How does a binder grip a surface where greasy side chains lie among charges and exposed backbone? This site on RecO, a DNA repair protein from Bacillaceae, mixes leucines, isoleucines and tyrosines with glutamates, basic residues and glycine-containing loops. A nanobody has to cover the nonpolar parts without leaving buried polar groups short of partners.

The target sequence: DPDILMNIYEMKMLNVLGLHPILNQCSVCGSTDGLFSFSIREGGFICHRCIGKDPYHYKLSPSSVKLLRLFYYFDLARLGNISVKQETKEELKQVITAYYEEYSGLYLKTKKFLQSMEKFRNQI

The starting nanobody: EVQLVESGGGVVQPGGSLRLSCVASRIDIKDNQMAWYRQTPGNQRDWLATISSLGTLLYADSVKGRFTVSRDNAKNTVYLQMNSLRPEDTALYYCRDRSYNYWGQGTLVTVSS

This is the structural model for those sequences.
């Protein structure tokens, strides 16, 4: 699925670019349990108890939470075939797009992004 | 062990300015997301500002236009320039390496006449 392949690439590139989202715990309280949303300003997941810290949080299904972690943390070579509901694809696209838009400057993003892509390709 | 050490806090009159520093050791912050937070007693830490690995600056509405975050990679240091300080800015201020989730010890800022 080309949309999912693009999302995987985008999540992996975040680490290369140094735009490390907090995906292993709530960005506010550190909790690892609960229902999670995504907060751009807090830089990652926020749990249901902390959503008041960001009124503009993005609601996420449990599937989207799991997939964002999977794409960010796990080896691409070990991923099997992945079937994703359209609603989940839209959640992933929305969050990934918003994160890139907010954390990369227009002109700095272009230069550093290209350098990072070259570095990433050279590591393969 | 990794350390983030904040400094530059103190007592200042309303309308005054302070510059906070956060010096990192045993970690290179060059390409990291660095952020500033503050905390009043009985409350969680509140996010104030972030400087991304790509140099993008983000600010909380409460401090936008008054606070400026910057980074000096040669000194492995992040700064928070605070202008037009108000009594409600009184708090313990923390530096955080958001990329690896390290926190500093905090530096106290008191704004009072």
């Amino acid at each position: 699925d080309p949309d999912i392949l693009m999302n995987i690439y985008e999540m992996k590139m975040l680490n290369v670019l140094g735009l490390h989202p907090i995906l292993n715990q709530c960005s506010v309280c550190g909790s690892t349990d609960g229902l999670f949303s995504f907060s751009i300003r807090e830089g990652g997941f926020i749990c249901h108890r902390c959503i008041g810290k960001d009124p503009y949080h993005y609601k996420l299904s449990p599937s989207s939470v799991k997939l964002l972690r999977l794409f960010y943390y796990f080896d691409l070579a070990r991923l099997g075939n992945i079937s994703v509901k359209q609603e989940t694809k839209e959640e992933l696209k929305q969050v990934i797009t918003a994160y890139y838009e907010e954390y990369s400057g227009l002109y700095l993003k272009t230069k550093k992004f290209l350098q990072s892509m070259e570095k990433f390709r050279n590591q393969i | 062990e990794v350390q983030l050490v904040e400094s530059g806090g103190g007592v200042v009159q309303p309308g005054g300015s302070l510059r906070l520093s956060c010096v990192a050791s045993r970690i290179d912050i060059k390409d990291n997301q660095m952020a500033w937070y503050r905390q009043t007693p009985g409350n969680q830490r509140d996010w104030l500002a972030t400087i991304s690995s790509l140099g993008t600056l983000l600010y909380a509405d409460s401090v936008k236009g008054r606070f400026t975050v910057s980074r000096d990679n040669a000194k492995n240091t992040v700064y928070l320039q605070m202008n037009s300080l108000r009594p409600e800015d009184t708090a313990l201020y923390y530096c955080r390496d958001r990329s690896y989730n390290y926190w500093g010890q905090g530096t106290l800022v008191t704004v009072s006449s």

Every structure and binding outcome here comes from calculation, not experiment. Residues are numbered sequentially along each chain, not by an antibody scheme. Each variant is made from and compared with the reference, the best design so far, which at first is the starting nanobody.

In the binder's CDR3 loop, Arg98 lies against the target's Glu42 and hydrogen-bonds to its Tyr103 and the backbone of its Arg41. What happens with phenylalanine in place of Arg98?

Result: Computed binding goes up, and this variant becomes the reference. The ring rests on target Ile22, Glu42 and Gly43, suggesting that a broad nonpolar face suits this patch. Elsewhere, binder Tyr37, Thr50 and Arg96 gain contacts, while Gln33 loses its hydrogen bond to target Tyr99 and binder Leu54 leaves target Leu19.

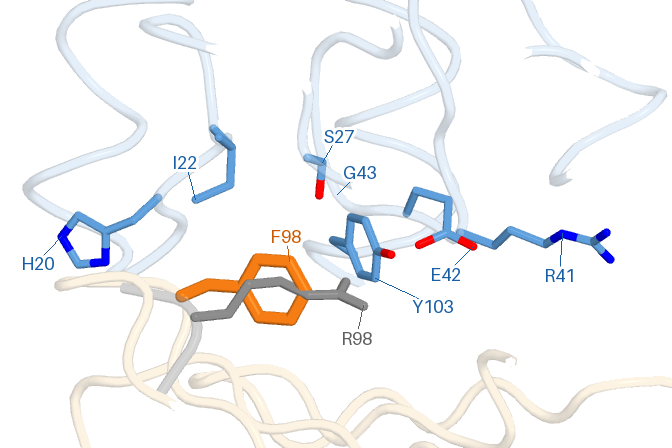
Phenylalanine (orange) in place of Arg98 (gray), with target residues in blue, including Ile22, Arg41, Glu42 and Gly43. Throughout, dashed lines are the polar contacts of just the one model drawn; the discussion ignores those that don't recur across predictions.

Ser52, in CDR2, touches target Tyr103 and hydrogen-bonds to its backbone. How does alanine in place of Ser52 fare?

Result: It is predicted to bind worse, so serine stays. Alanine still touches the tyrosine but has no hydroxyl for the backbone bond, a loss that probably outweighs a new bond from binder Gln33 to the same target residue.

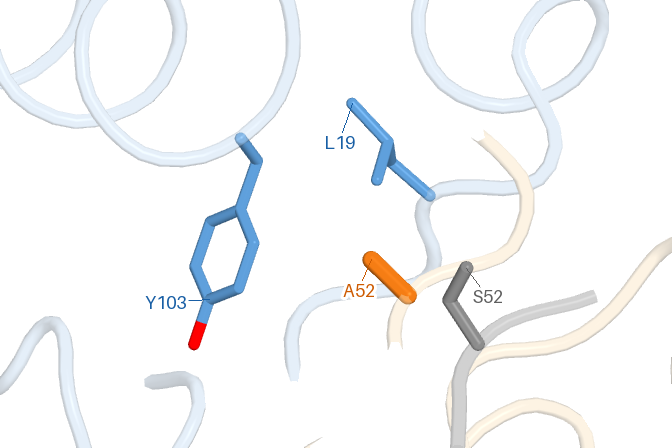
Alanine in place of Ser52, beside target Leu19 and Tyr103.

Leu54 of CDR2 leans on target Ser104. What does its isomer, isoleucine, do in its place?

Result: Computed binding goes down sharply, and the variant cannot be placed reliably on the target. Branching closer to the backbone may crowd the loop, but there are no trustworthy contacts to check that against.

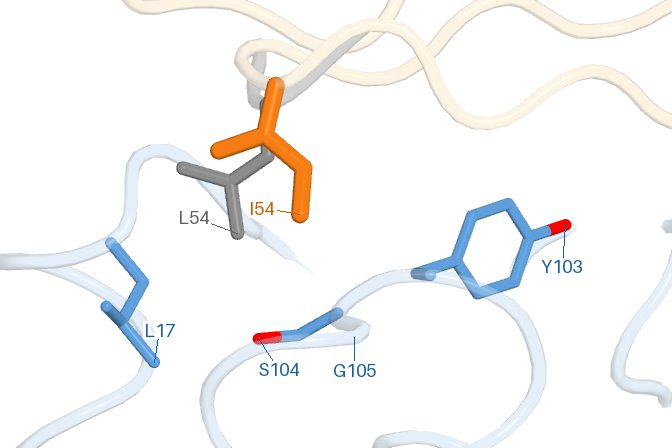
Isoleucine in place of Leu54, with target Leu17, Tyr103, Ser104 and Gly105.

Asn101 of CDR3 sits against target Ile22. What if the much larger tryptophan takes its place?

Result: This replacement is expected to hurt badly, and no dependable bound arrangement emerges. One possibility is that the indole needs more room than there is, even beside a nonpolar neighbour.

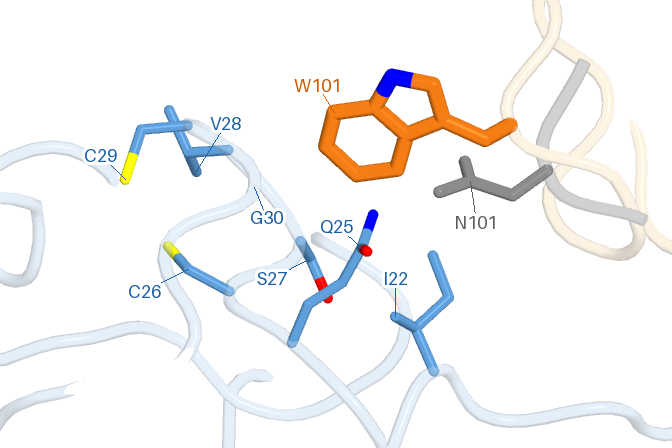
Tryptophan in place of Asn101, near target Ile22 and the stretch from Gln25 to Gly30.

Thr56 of CDR2 contacts target Tyr103 and hydrogen-bonds to its backbone. What follows from isoleucine in place of Thr56?

Result: The variant comes out far behind in the prediction, with its position on the target uncertain. Isoleucine keeps the branching and drops the hydroxyl, but without a reliable structure the setback cannot be pinned on that lost bond.

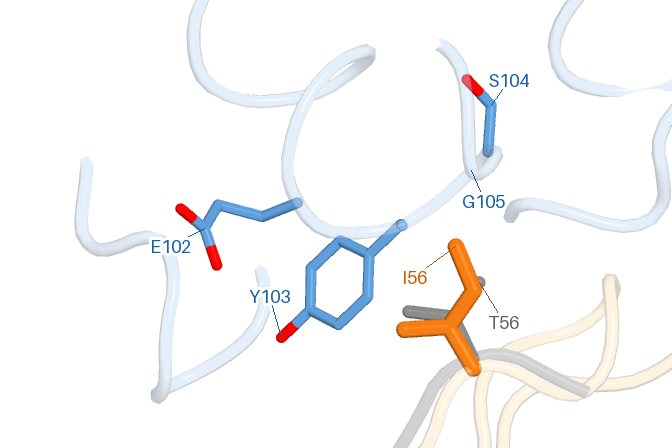
Isoleucine in place of Thr56, laid onto the reference's pose beside target Glu102 to Gly105.

Back at binder Asn101, which touches target Ile22, what comes of putting in threonine, another small polar residue?

Result: The modelled interface deteriorates greatly. Threonine only grazes target Ile22 and Gln25, and binder Arg96 loses a hydrogen bond to target Ser27, although binder Gln33 regains its bond to target Tyr99. Since both a large and a small replacement fall behind, asparagine's particular shape and polarity seem to matter.

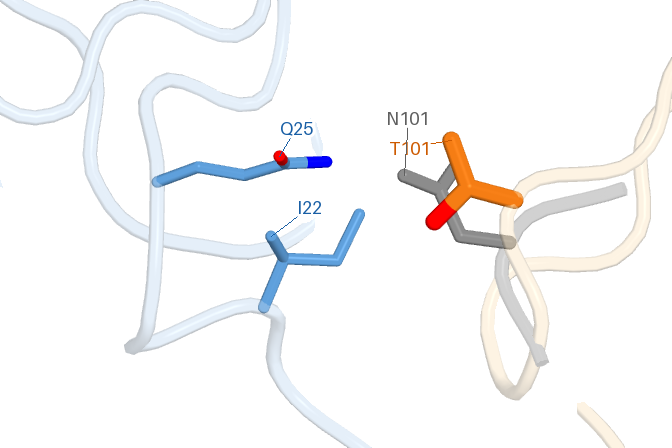
Threonine in place of Asn101, with target Ile22 and Gln25.

Ser53 of CDR2 lies on target Gly18 and hydrogen-bonds to the backbone of both that residue and Leu17. What is the effect of glycine in place of Ser53?

Result: It is predicted to bind far worse. The backbone bonds vanish, and glycine hardly reaches target Gly18. The missing hydroxyl is a likely cause, perhaps compounded by a floppier loop.

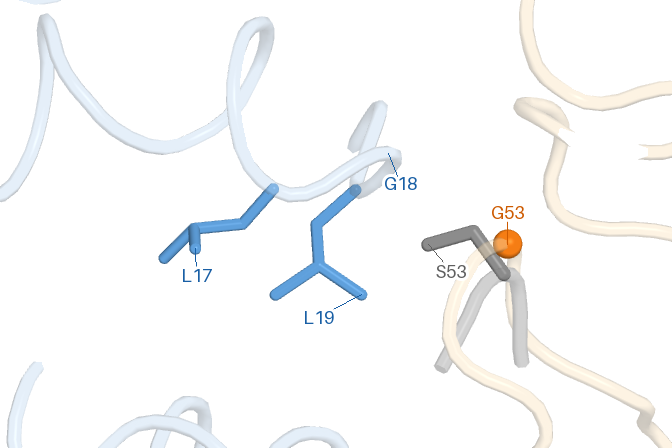
Glycine in place of Ser53, facing target Leu17, Gly18 and Leu19.

Thr50 of CDR2 rests against target Tyr103. How does long, positively charged arginine fare in its place?

Result: Computed binding goes down steeply, and the model finds no convincing way to seat the nanobody. Several binder residues already surround target Tyr103, so arginine may lack room, though no contacts confirm this.

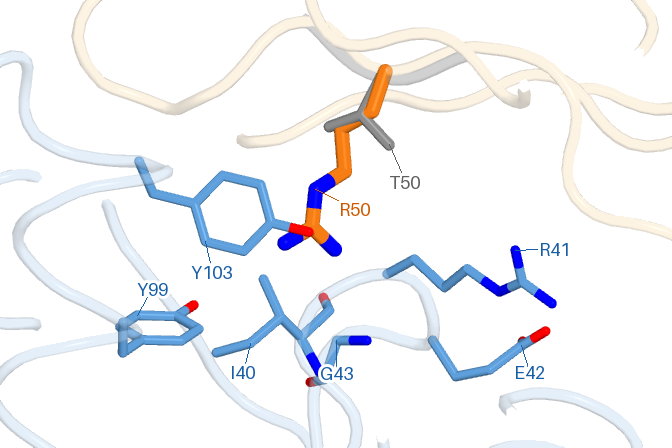
Arginine in place of Thr50, laid onto the reference's pose near target Ile40 to Gly43, Tyr99 and Tyr103.

What about rigid proline in place of binder Ser53, the residue that bonds to the backbone of target Leu17 and Gly18?

Result: The replacement is expected to hurt. Proline settles against target Gly18 and Leu19 but makes neither of serine's hydrogen bonds, and nonpolar contact apparently does not cover the loss.

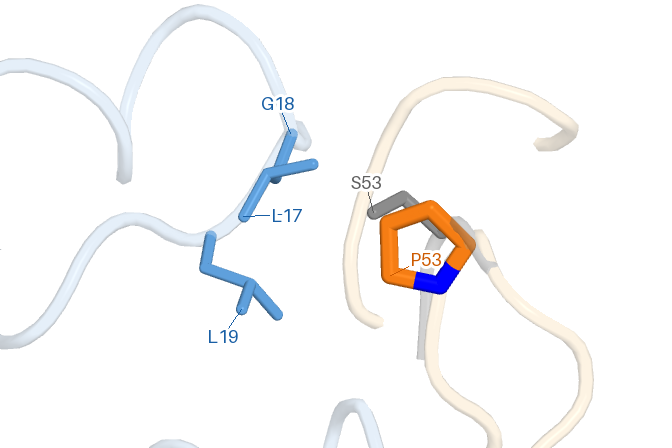
Proline in place of Ser53, beside target Leu17, Gly18 and Leu19.

In the reference, Gln33 of CDR1 touches target Tyr103. What happens with asparagine, one carbon shorter, in its place?

Result: The modelled interface improves, and Asn33 joins Phe98 in the reference. Asparagine keeps the contact with target Tyr103, adds one with Leu19 and hydrogen-bonds to Tyr99, while binder Leu54 returns to target Leu19. The starting design had these contacts too, so the shorter amide probably lets them coexist with Phe98.

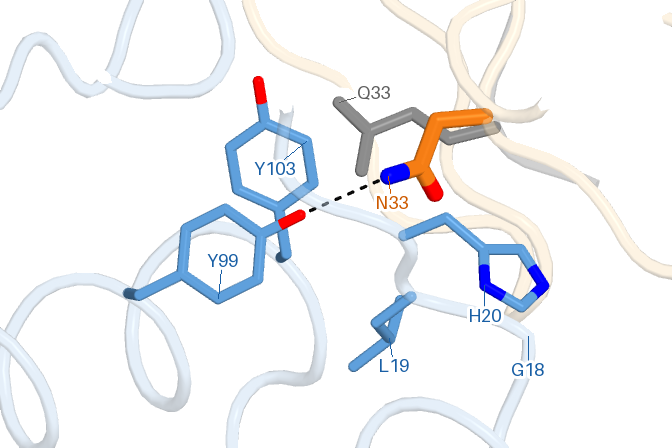
Asparagine in place of Gln33, with target Leu19, Tyr99 and Tyr103.

Leu58 of CDR2 lies against Glu102 and Tyr103 on a target helix. What does polar glutamine do in its place?

Result: This variant comes out far behind in the prediction and has no reliable bound structure. Covering an amide may be costly where leucine offered only hydrocarbon, but that remains a guess.

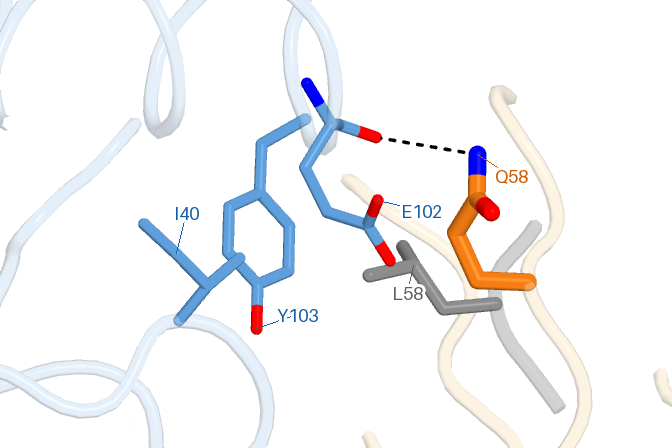
Glutamine in place of Leu58, near target Ile40, Glu102 and Tyr103.

Binder Ser53 still bonds to the backbone of target Leu17 and Gly18. What if threonine, which keeps the hydroxyl and adds a methyl group, takes its place?

Result: Computed binding goes down. Both bonds survive, but binder Asn33 leaves target Leu19 and binder Ser99 leaves target His20. The methyl may nudge the whole nanobody, at a cost that new framework contacts with target Glu42 and Lys53 do not repay.

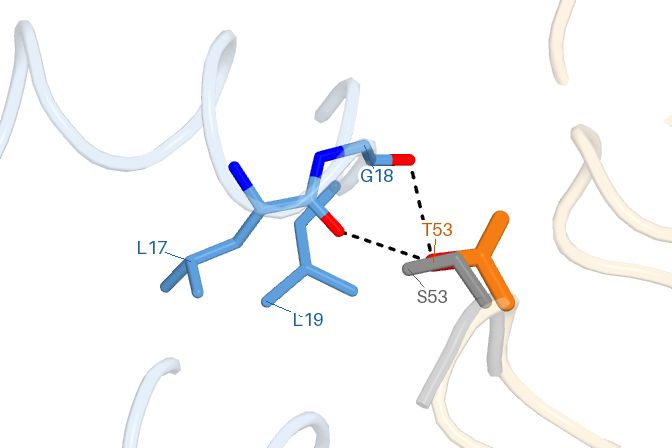
Threonine in place of Ser53, with target Leu17, Gly18 and Leu19.

Returning to binder Leu58, against target Glu102 and Tyr103, how does the flat, polar ring of histidine fare there?

Result: The modelled interface deteriorates severely. Histidine makes only faint contact with those two residues. Binder Tyr37 and Thr56 gain contacts, while Arg96 loses a hydrogen bond to target Ser27. Together with the glutamine variant, this suggests that position 58 depends on close nonpolar packing.

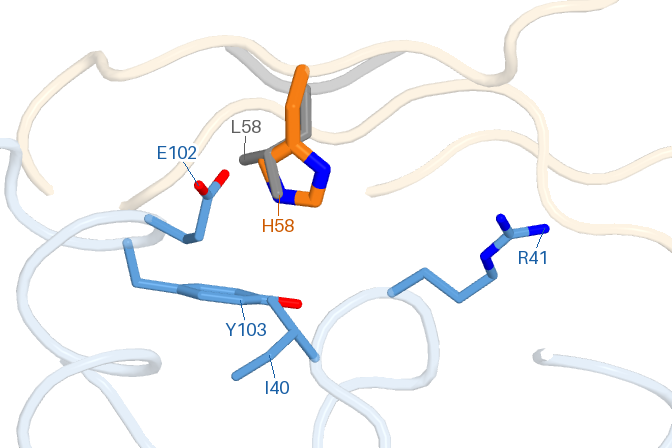
Histidine in place of Leu58, near target Ile40, Arg41, Glu102 and Tyr103.

Ser99 of CDR3 touches His20 in a target loop. What is the effect of arginine in place of Ser99?

Result: The variant is predicted to bind better, and the reference now carries Asn33, Phe98 and Arg99. Arginine touches the same histidine and finds no new partner, so the contacts do not explain the gain. Its longer chain may cover more surface, or its charge may help at a distance.

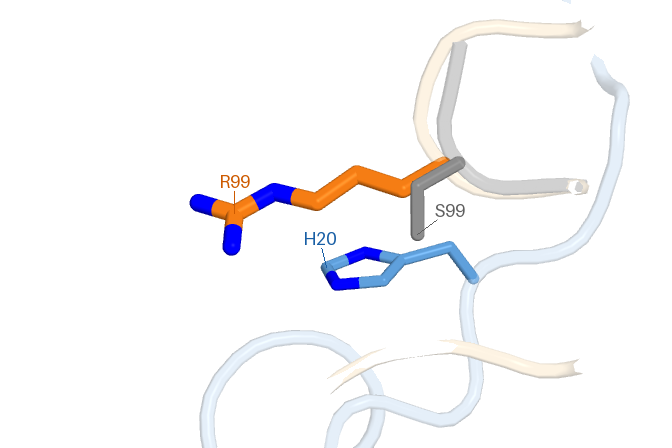
Arginine in place of Ser99, beside target His20.

With binder Arg99 now lying against target His20, what comes of aromatic tyrosine in its place?

Result: It comes out behind in the prediction, so arginine stays. Tyrosine also rests on the histidine, leaving the cause unclear, but bulk alone does not seem to be what this position rewards.

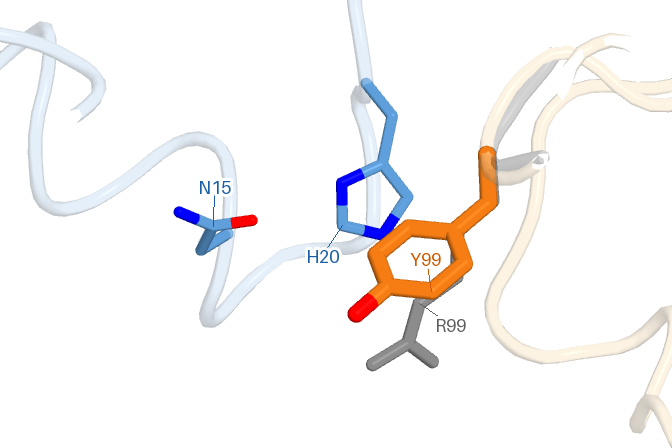
Tyrosine in place of Arg99, near target Asn15 and His20.

Binder Thr56 still contacts target Tyr103 and bonds to its backbone. What does isoleucine in place of Thr56 do in the current reference?

Result: Computed binding is about the same, and threonine is kept. Isoleucine gives up the hydrogen bond and leans on target Tyr103 and Ser104, while binder Leu58 loses touch with target Glu102. The same replacement fell far behind before Asn33 and Arg99 arrived, so its cost appears to depend on the rest of the interface.

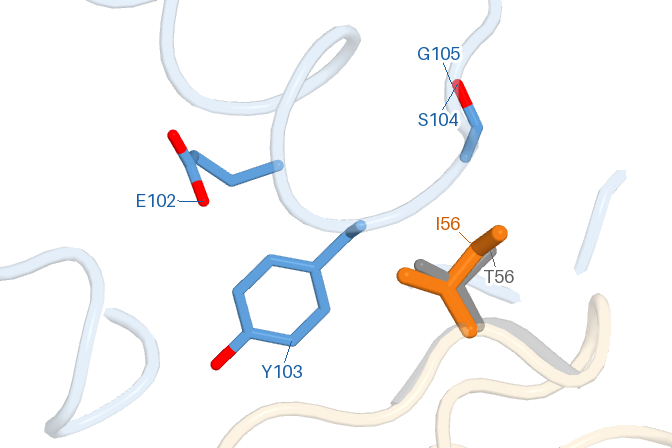
Isoleucine in place of Thr56, with target Glu102, Tyr103, Ser104 and Gly105.

Binder Phe98 spans target Ile22, Glu42 and Gly43. What happens with methionine, also nonpolar but flexible, in its place?

Result: It is predicted to bind worse. Of the three, methionine reaches only Glu42. Binder Arg96 gains a salt bridge and a backbone hydrogen bond with that glutamate, but binder Asp46 loses its salt bridge to target Lys53, and binder Asn33 and Leu58 slip off target Leu19 and Tyr103, respectively. The flat ring probably fills this patch in a way a slender chain cannot.

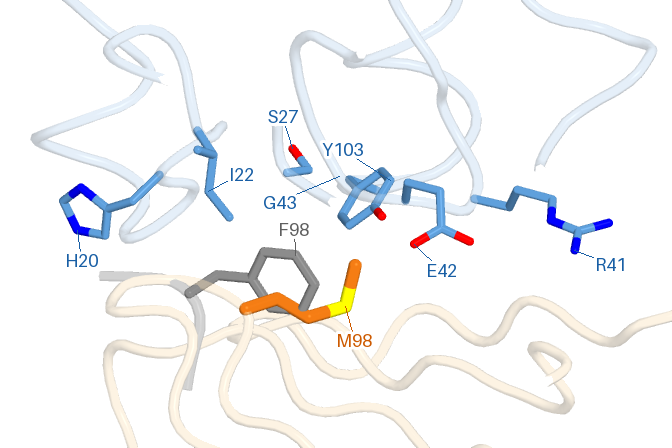
Methionine in place of Phe98, near target Ile22, Arg41, Glu42 and Gly43.

What about serine in place of binder Thr56, which removes a methyl group from a residue that touches target Tyr103 and bonds to its backbone?

Result: The prediction is essentially level, and the reference stands. Serine preserves both interactions, suggesting that the methyl contributes little.

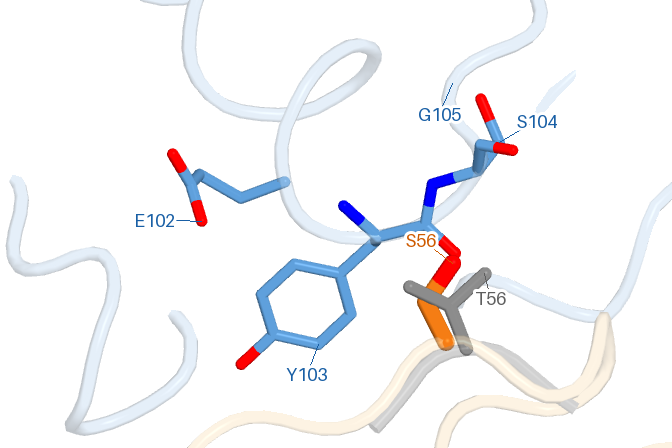
Serine in place of Thr56, beside target Glu102 to Gly105.

The best design overall has asparagine in place of Gln33, phenylalanine in place of Arg98 and arginine in place of Ser99. It is predicted to bind far better than the starting nanobody, and its interface is modelled with confidence.

Its sequence: EVQLVESGGGVVQPGGSLRLSCVASRIDIKDNNMAWYRQTPGNQRDWLATISSLGTLLYADSVKGRFTVSRDNAKNTVYLQMNSLRPEDTALYYCRDFRYNYWGQGTLVTVSS

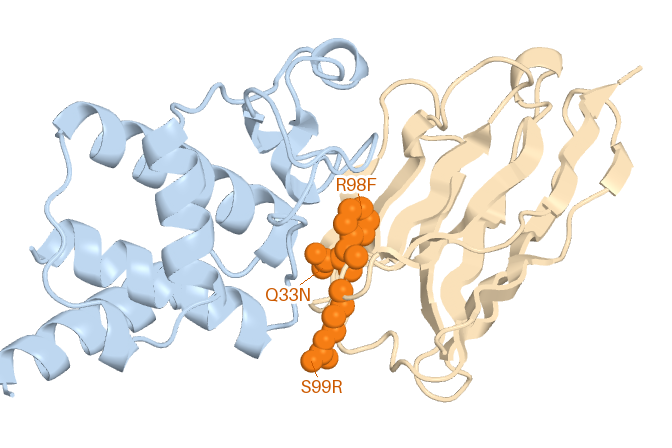
The whole final complex, with the target pale blue, the binder pale orange and the changed side chains Asn33, Phe98 and Arg99 as orange spheres.

The predictions favor a binder that surrounds target Tyr103, here with Asn33, Thr50, Ser52, Thr56 and Leu58. At binder position 33 they prefer a short amide that also reaches target Leu19 and Tyr99. In CDR2 they favor serines at 52 and 53, bonded to target backbone, and leucines at 54 and 58 for nonpolar packing. Position 56 accepts serine or isoleucine in the final design, though isoleucine is not safe in every background.

In CDR3 they favor an aromatic ring at 98 over target Ile22, Glu42 and Gly43, arginine at 99 against target His20, and asparagine at 101 beside target Ile22. Binder Arg96 bonds to target Ser27, and framework residues Tyr37, Arg45, Asp46 and Trp47 engage target Glu42, Lys53 and Arg41, although no variant tests those binder positions.

The predictions argue against removing the hydroxyl at binder positions 52 or 53, branching near the backbone at 53 or 54, arginine at 50, polar groups at 58, methionine at 98, tyrosine at 99, and tryptophan or threonine at 101. On this surface, a single carbon added, removed or moved can change computed binding, so the shape of a side chain deserves as much attention as its chemical class.